# Reshaping a nanobody against an SMI1/KNR4 family protein

The starting design is a 122-residue nanobody, modelled with all three CDR loops and part of its framework against an SMI1/KNR4 family protein from Actinoplanes. Structures and changes in binding are all predictions here, not measurements.

Target: MVLTDWHRLLTTAAGFQLRPGATEEDLALHEEQLAAVLPLQLRRLYLISDGVYDERGRWFVIWPLAELPGRNETEWAKDGPRRRELVAFGDDGTGGSFCVPRDGGPEVFLWDTLTTAPLWLANDLGDFWTSRTG

Starting nanobody: QVQLQESGGGLVQAGGSLRLSCAASGNLSGLLARGWYRQAPGKEREFVASITSDGSLNYADSVKGRFTISRDNAKNTVYLQMNSLKPEDTAVYYCAVRLRDPSNPRRTSTYWGQGTQVTVSS

Predicted starting complex, target first:
Amino acid sequence: MVLTDWHRLLTTAAGFQLRPGATEEDLALHEEQLAAVLPLQLRRLYLISDGVYDERGRWFVIWPLAELPGRNETEWAKDGPRRRELVAFGDDGTGGSFCVPRDGGPEVFLWDTLTTAPLWLANDLGDFWTSRTG
Amino acid sequence: QVQLQESGGGLVQAGGSLRLSCAASGNLSGLLARGWYRQAPGKEREFVASITSDGSLNYADSVKGRFTISRDNAKNTVYLQMNSLKPEDTAVYYCAVRLRDPSNPRRTSTYWGQGTQVTVSS
Repeated sequence: MVLTDWHRLLTTAAGFQLRPGATEEDLALHEEQLAAVLPLQLRRLYLISDGVYDERGRWFVIWPLAELPGRNETEWAKDGPRRRELVAFGDDGTGGSFCVPRDGGPEVFLWDTLTTAPLWLANDLGDFWTSRTG
Repeated sequence: QVQLQESGGGLVQAGGSLRLSCAASGNLSGLLARGWYRQAPGKEREFVASITSDGSLNYADSVKGRFTISRDNAKNTVYLQMNSLKPEDTAVYYCAVRLRDPSNPRRTSTYWGQGTQVTVSS
């Protein structure tokens, strides 16, 4: 309904370094490698910035797109079947991964092996980003 | 802020037992889960066992049946009873706690101990 203005949201919060956006071809390639459907808001974010770096903590809060297949394959191999229903796209800097459903659903969850279950964080990525950075 | 203090590590022969303890201090409001990870030389840190705030228990396949996690909430302490130890269990064992942030319940944080060495000799 209302389109998320990622350029504005990502540049309004202080302390984040953006990157050149990915291309549609990059998205198609990495979705194929993931065998997953990324939700539309996440695809739009990647087209604006291919990853988001937290300058203060010195880590990618949202990972560059090319890292998603390898990082998820590692976690899918280590964690149980519930983790395999999720695609991680970033992390909280303390061992928790930010995830979306593998089937393209819009909700955002935290996955932490310690809890072995997804923890709901947000209805969609706009809500997620605003609540995390506000 | 939470501080974690591990104890109970050491050297033990294969087939032996050890009991690790992790005492937590500070504000544990918003506790989601507590548990143990381990890291052997040259390997990635791996999950061992956890207990959620509601009491659900989880174990890695490699330790199921040999290790038991338990808690004493009055002492803010979690334990890992390790039986039938094997040389493959040699690692630094880390206590971890995940909490919801009190100021923003949509945020969570994991706190880690400094680790305790467990060495299982054959």

Residues are numbered sequentially along each chain, without an antibody scheme. The nanobody's Ala33, Tyr37, Phe47, Ser50 and Ala96 surround target Leu114, while CDR3 reaches from target Asp92 and Thr94 across to Asp127 and Ser131. Each variant changes the nanobody and is compared with the baseline, the best design so far.

## p.Arg98Leu

In CDR3, Arg98 forms salt bridges with target Asp92 and Asp112 and lies against Leu110. Replacing it with leucine is predicted to be harmless, but brings no gain, so the baseline stays.

Leu98 only rests against target Asp112. Elsewhere, nanobody Trp112 gains a hydrogen bond to the target's Thr94 backbone, and Ala33 leaves target Thr115. The new bond may help offset the lost salt bridges.

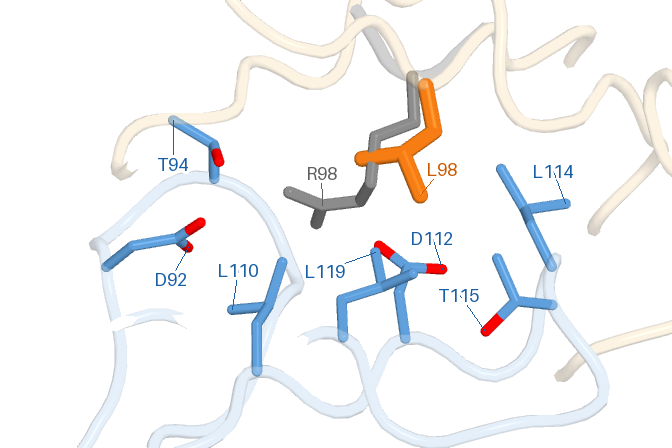
p.Arg98Leu near target Asp92, Leu110 and Asp112, with the old side chain gray, the new one orange and target residues blue. In every panel, a dashed line is a polar contact in that particular model; the text goes by what most predictions agree on, which may be fewer bonds.

## p.Asn58Trp + p.Arg107Asn

Asn58 in CDR2 rests on target Thr116, and Arg107 in CDR3 sits near the similarly charged target Arg132. With both changed, the design is a poorer predicted binder and cannot be placed reliably. Tryptophan's bulk might outweigh any relief of repulsion, but the two effects cannot be separated.

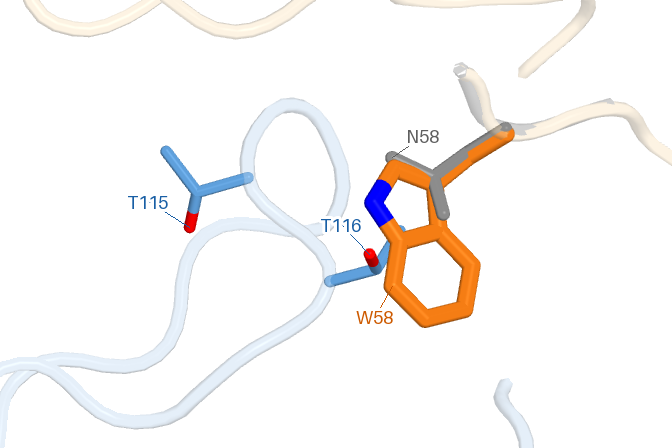
p.Asn58Trp overlaid on the baseline pose, beside target Thr115 and Thr116.

## p.Arg106Pro

Arg106 in CDR3 lies against target Trp120, Leu121 and Ser131, hydrogen-bonds to the Leu121 backbone and pairs with Asp127. Proline here is expected to hurt, and the binding arrangement becomes uncertain. It has neither arginine's reach nor its charge, and may also constrain the loop.

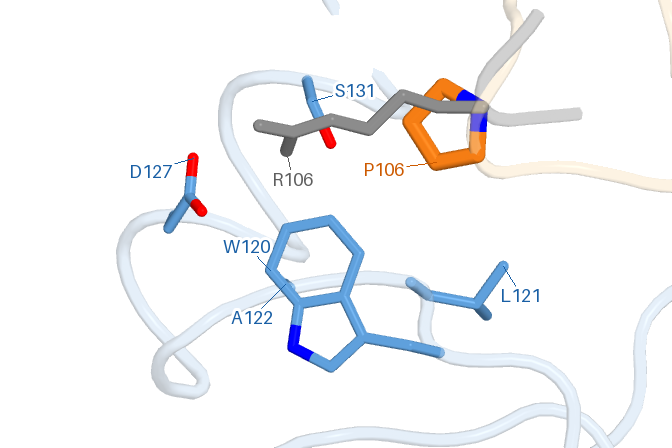
p.Arg106Pro overlaid on the baseline pose, near target Trp120, Leu121 and Asp127.

## p.Asn104Ile

Asn104, also in CDR3, hydrogen-bonds to the backbone of target Ser131. With isoleucine, the modelled interaction gets weaker and no dependable pose emerges. A hydrocarbon side chain cannot donate a hydrogen bond, which probably costs the loop an anchor.

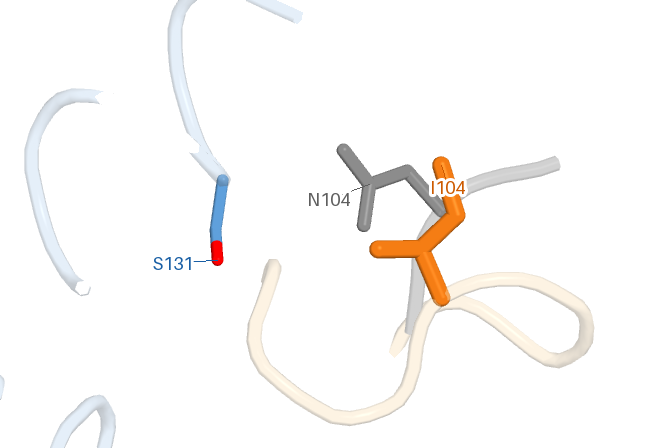
p.Asn104Ile beside target Ser131.

## p.Arg34Phe

Arg34 in CDR1 only grazes target Leu114. Phenylalanine is predicted to boost binding, and this variant becomes the baseline. Phe34 is just as marginal a contact, so the interface does not explain the gain. An indirect effect on the nanobody's own packing is possible.

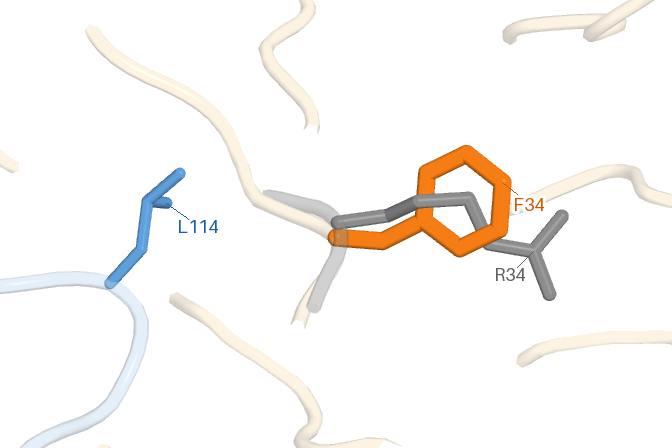
p.Arg34Phe near target Leu114.

## p.Ser56Lys

Ser56 in CDR2 makes no lasting contact with the target. Lysine is predicted to diminish binding and is not kept. Lys56 does hydrogen-bond to target Thr116, but nanobody Arg106 loses its packing against target Ser131. An added bond evidently need not improve the whole interface.

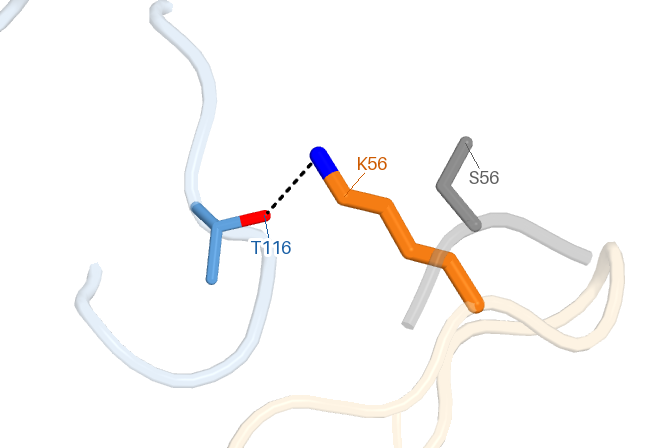
p.Ser56Lys beside target Thr116.

## p.Leu32Ser

Leu32 in CDR1 brushes target Thr115 and Leu119. The serine variant is a much poorer predicted binder, with no trustworthy placement. So large a loss from such light contact suggests that a nonpolar side chain here helps support the binding loops.

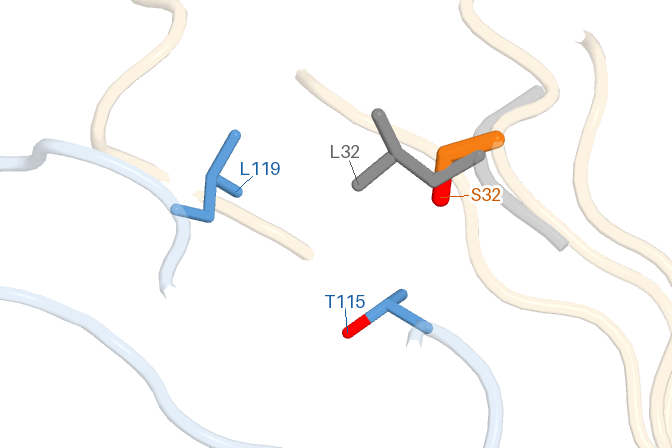
p.Leu32Ser overlaid on the baseline pose, near target Thr115 and Leu119.

## p.Ser56Lys + p.Thr110Arg

Ser56 has no steady partner, whereas Thr110 in CDR3 lies on target Thr94, bonds to it through the backbone and hydrogen-bonds to target Asp112. The modelled interaction gets stronger, and both changes enter the baseline.

Arg110 keeps the backbone bond and packs against target Thr94, Gly95 and Leu114. It also hydrogen-bonds to the Gly95 backbone and forms a salt bridge with Asp112. Lys56 makes no stable contact and was unfavorable alone, so the gain probably comes from arginine, whose long arm and charged tip suit this partly nonpolar, partly acidic patch.

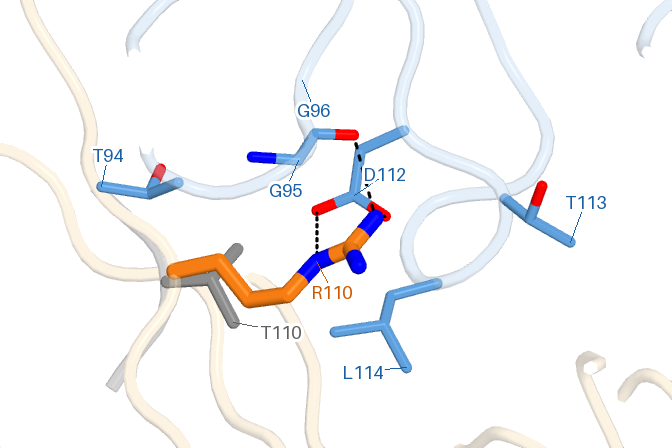
p.Thr110Arg among target Thr94, Gly95, Asp112 and Leu114.

## p.Ser50Arg

Ser50 in CDR2 touches target Leu114 and hydrogen-bonds to its backbone. Arginine is predicted to be very harmful, leaving the pose unresolved. A position this close to the target's main chain probably has room only for a small side chain.

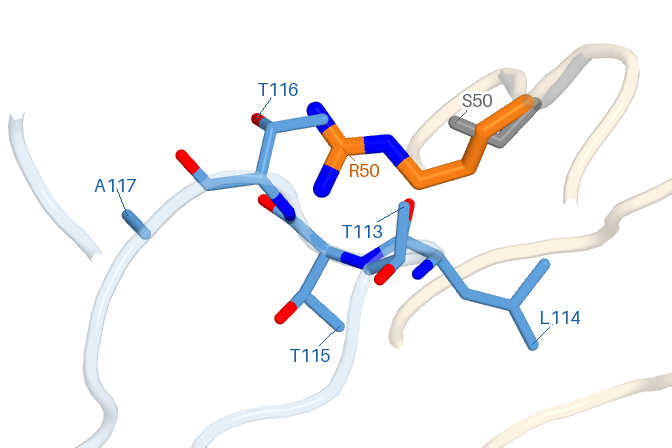
p.Ser50Arg overlaid on the baseline pose, near target Thr113, Leu114 and Thr115.

## p.Asn104Ser + p.Arg110Glu

Asn104 bonds to the target's Ser131 backbone, and Arg110 links target Thr94, Gly95 and Asp112. Changing both is expected to hurt badly, and no convincing complex forms in the model. Glutamate would repel target Asp112, and serine may be too short to reach its partner. Either could contribute.

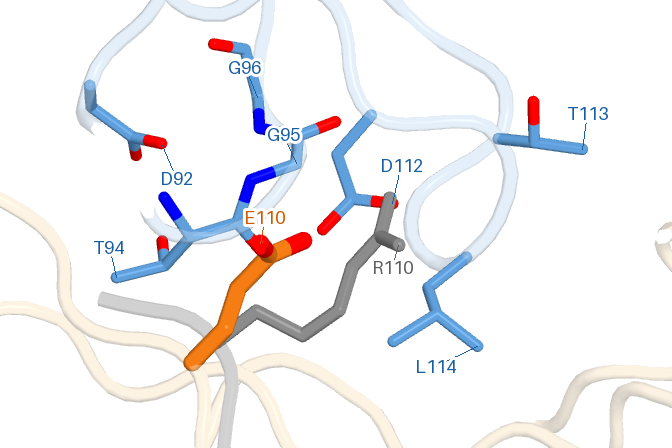
p.Arg110Glu overlaid on the baseline pose, near target Thr94, Gly95 and Asp112.

## p.Ser109Tyr + p.Arg110Pro

Ser109 in CDR3 skims target Thr94, to which neighboring Arg110 bonds through its backbone. Predicted binding falls sharply, and the placement is unreliable. Proline lacks both a backbone NH and a charge for target Asp112, though crowding by tyrosine may share the blame.

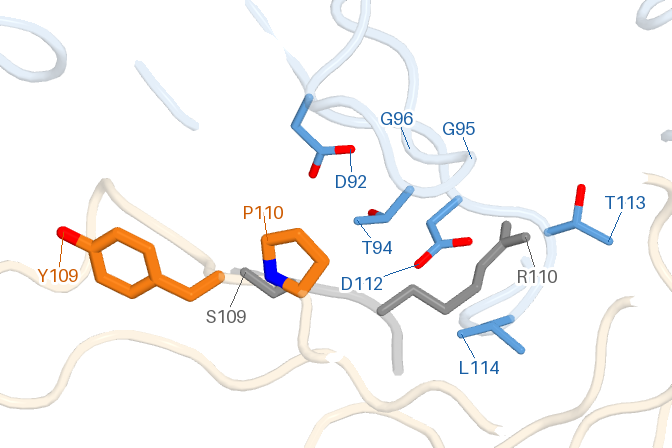
p.Ser109Tyr + p.Arg110Pro near target Thr94, Gly95 and Asp112.

## p.Arg110Tyr

Arg110 combines packing with bonds to target Thr94 and Gly95 and a salt bridge to Asp112. With tyrosine, the modelled interaction gets much weaker.

Tyr110 still covers target Thr94, Gly95 and Leu114 and hydrogen-bonds to Asp112, but the salt bridge and backbone bonds vanish. Nanobody Thr108 gains packing on target Leu110, while Asn104 and Arg106 lose their bonds to the target backbone. Covering the same surface is apparently not enough to hold CDR3 in place.

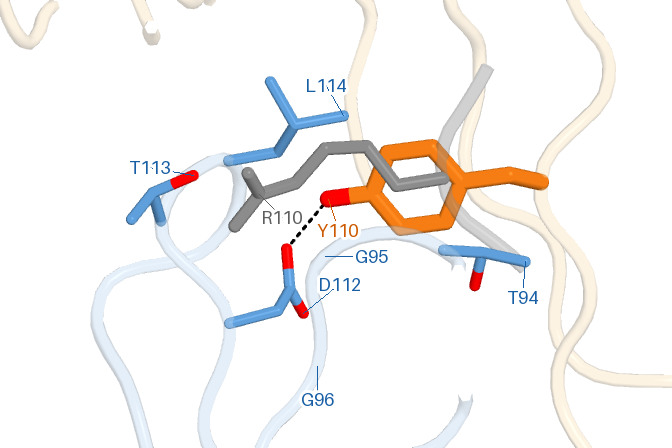
p.Arg110Tyr among target Thr94, Gly95, Asp112 and Leu114.

## p.Asn58His + p.Arg106Asn

Asn58 touches target Thr116, while Arg106 engages target Trp120, Leu121 and Asp127. This pair is predicted to diminish binding greatly.

His58 keeps its contact. Asn106 rests on target Leu121 and Ser131 but loses the Trp120 packing, backbone bond and salt bridge, and nanobody Arg98 no longer packs against target Asp112. The pattern points toward position 106, without clearing histidine.

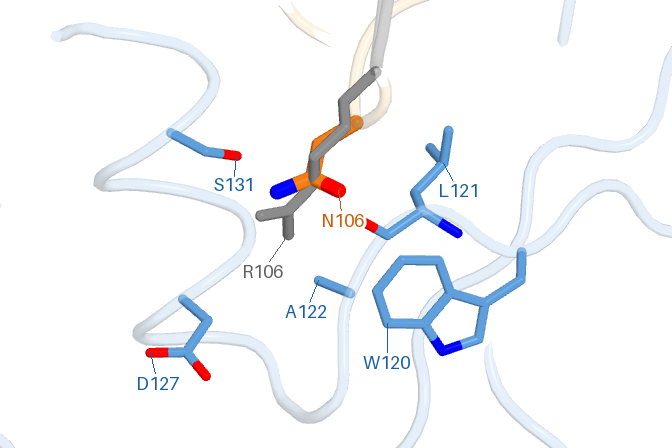
p.Arg106Asn near target Trp120, Leu121, Asp127 and Ser131.

## p.Gly35Gln + p.Arg110Gln

Gly35 in CDR1 lies just within reach of target Leu114, and Arg110 pairs with target Asp112. The double glutamine variant is a far poorer predicted binder, with an uncertain pose. Position 110 loses its charge, and a side chain at 35 may crowd target Leu114; their shares are unknown.

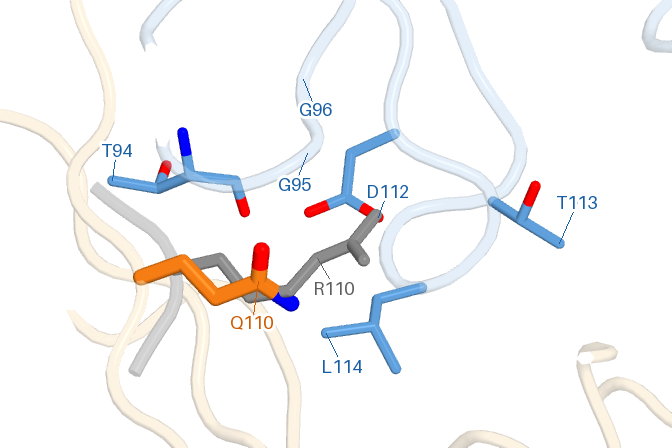
p.Arg110Gln overlaid on the baseline pose, near target Thr94, Gly95 and Asp112.

## p.Arg98His

In this baseline, Arg98 bridges target Asp92 and Asp112, touches Leu110 and also hydrogen-bonds to Thr94. Histidine is expected to hurt severely, and the model settles on no clear arrangement. Lost charge alone is a doubtful explanation, since leucine was tolerated earlier. A ring may fit poorly, or Arg98 may matter more in the altered baseline.

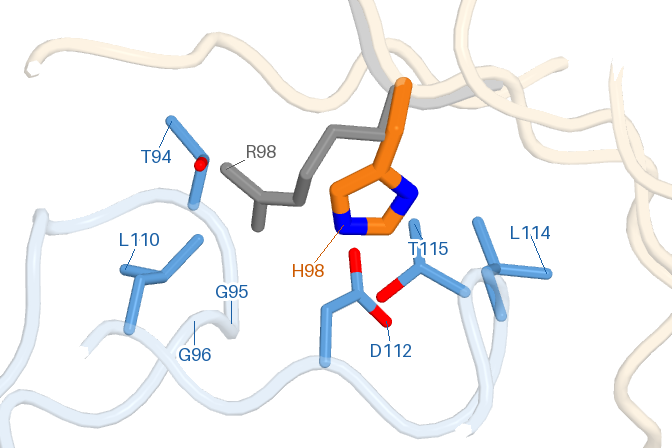
p.Arg98His overlaid on the baseline pose, near target Thr94, Leu110 and Asp112.

## p.Leu32Val

Leu32 makes only glancing contact with target Thr115 and Leu119. Valine is predicted to be helpful and joins the baseline. Val32 packs against target Thr115. Taken with the serine result, this suggests the site favors nonpolar character, with a compact branched shape fitting better than leucine.

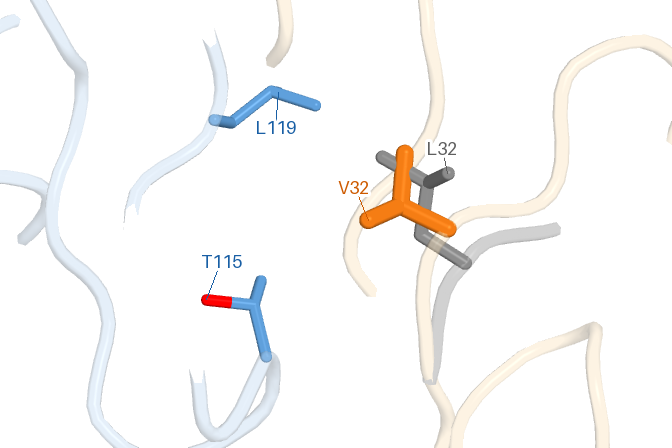
p.Leu32Val near target Thr115 and Leu119.

## p.Arg98Tyr

Arg98 again holds target Asp92, Thr94, Leu110 and Asp112. Tyrosine is predicted to be strongly harmful and yields no credible pose. As with histidine, a rigid ring may be unable to occupy a space that accepts arginine and, in the starting design, leucine.

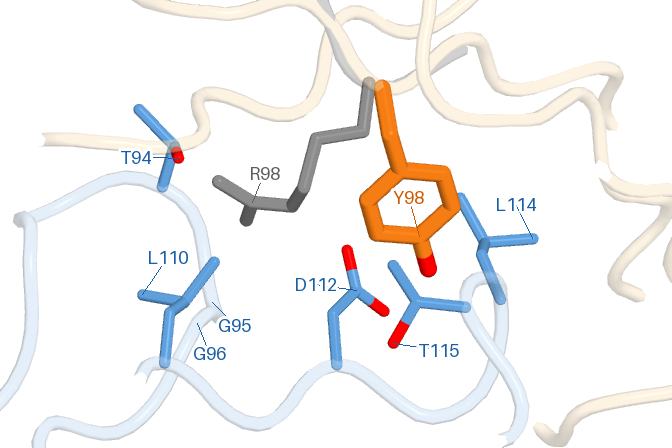
p.Arg98Tyr overlaid on the baseline pose, near target Thr94, Leu110 and Asp112.

## p.Thr108Ile + p.Arg110Tyr

Thr108 in CDR3 lightly touches target Asp92, Leu110 and Leu119, while Arg110 binds around target Gly95 and Asp112. The modelled interaction gets far weaker, and its geometry is unresolved. Tyr110 was already damaging alone; isoleucine does not rescue it, and its own effect remains unknown.

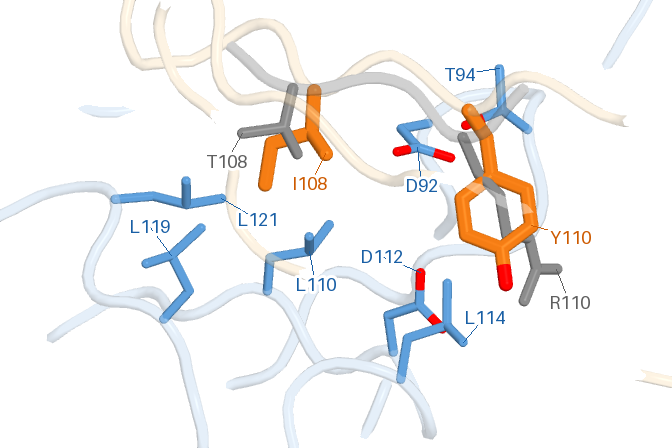
p.Thr108Ile + p.Arg110Tyr overlaid on the baseline pose, near target Thr94, Leu110, Asp112 and Leu119.

## The resulting design

The best design carries p.Leu32Val + p.Arg34Phe + p.Ser56Lys + p.Thr110Arg. It is a far better predicted binder than the start, with a confidently modelled interface.

Final nanobody: QVQLQESGGGLVQAGGSLRLSCAASGNLSGLVAFGWYRQAPGKEREFVASITSDGKLNYADSVKGRFTISRDNAKNTVYLQMNSLKPEDTAVYYCAVRLRDPSNPRRTSRYWGQGTQVTVSS

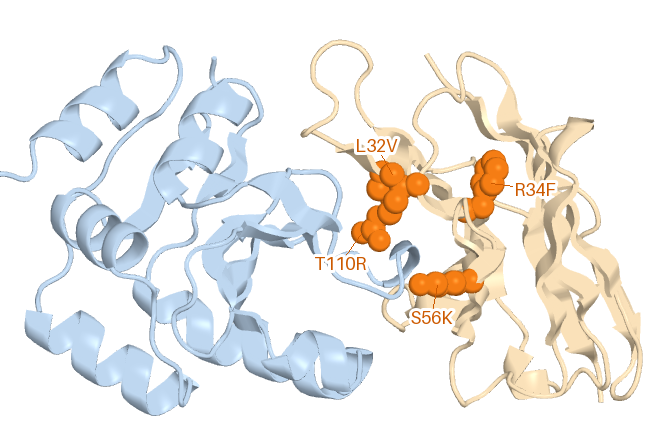
The final complex, with the target pale blue, the nanobody pale orange and the changed side chains as orange spheres.

## What this target favors

The predictions favor a close fit around target Leu114 and Thr115. Nanobody Ala33 and Tyr37 pack against the leucine, a small Ser50 bonds to its backbone, and a compact nonpolar Val32 meets the threonine. Phe34 is also favored, for reasons the contacts leave open.

In CDR3, they favor long, positively charged side chains facing the target's aspartates: Arg110 at Asp112, Arg106 at Asp127, and Arg98 at Asp92 and Asp112, although leucine could replace Arg98 in the starting design. Hydrogen bonds to the target backbone accompany them, including one from Asn104 to target Ser131.

The changes to avoid, on these predictions, are arginine at nanobody position 50, serine at 32, rings at 98, isoleucine at 104, and loss of arginine at 106 or 110. Positive charge appears useful where it has both room and an acidic partner.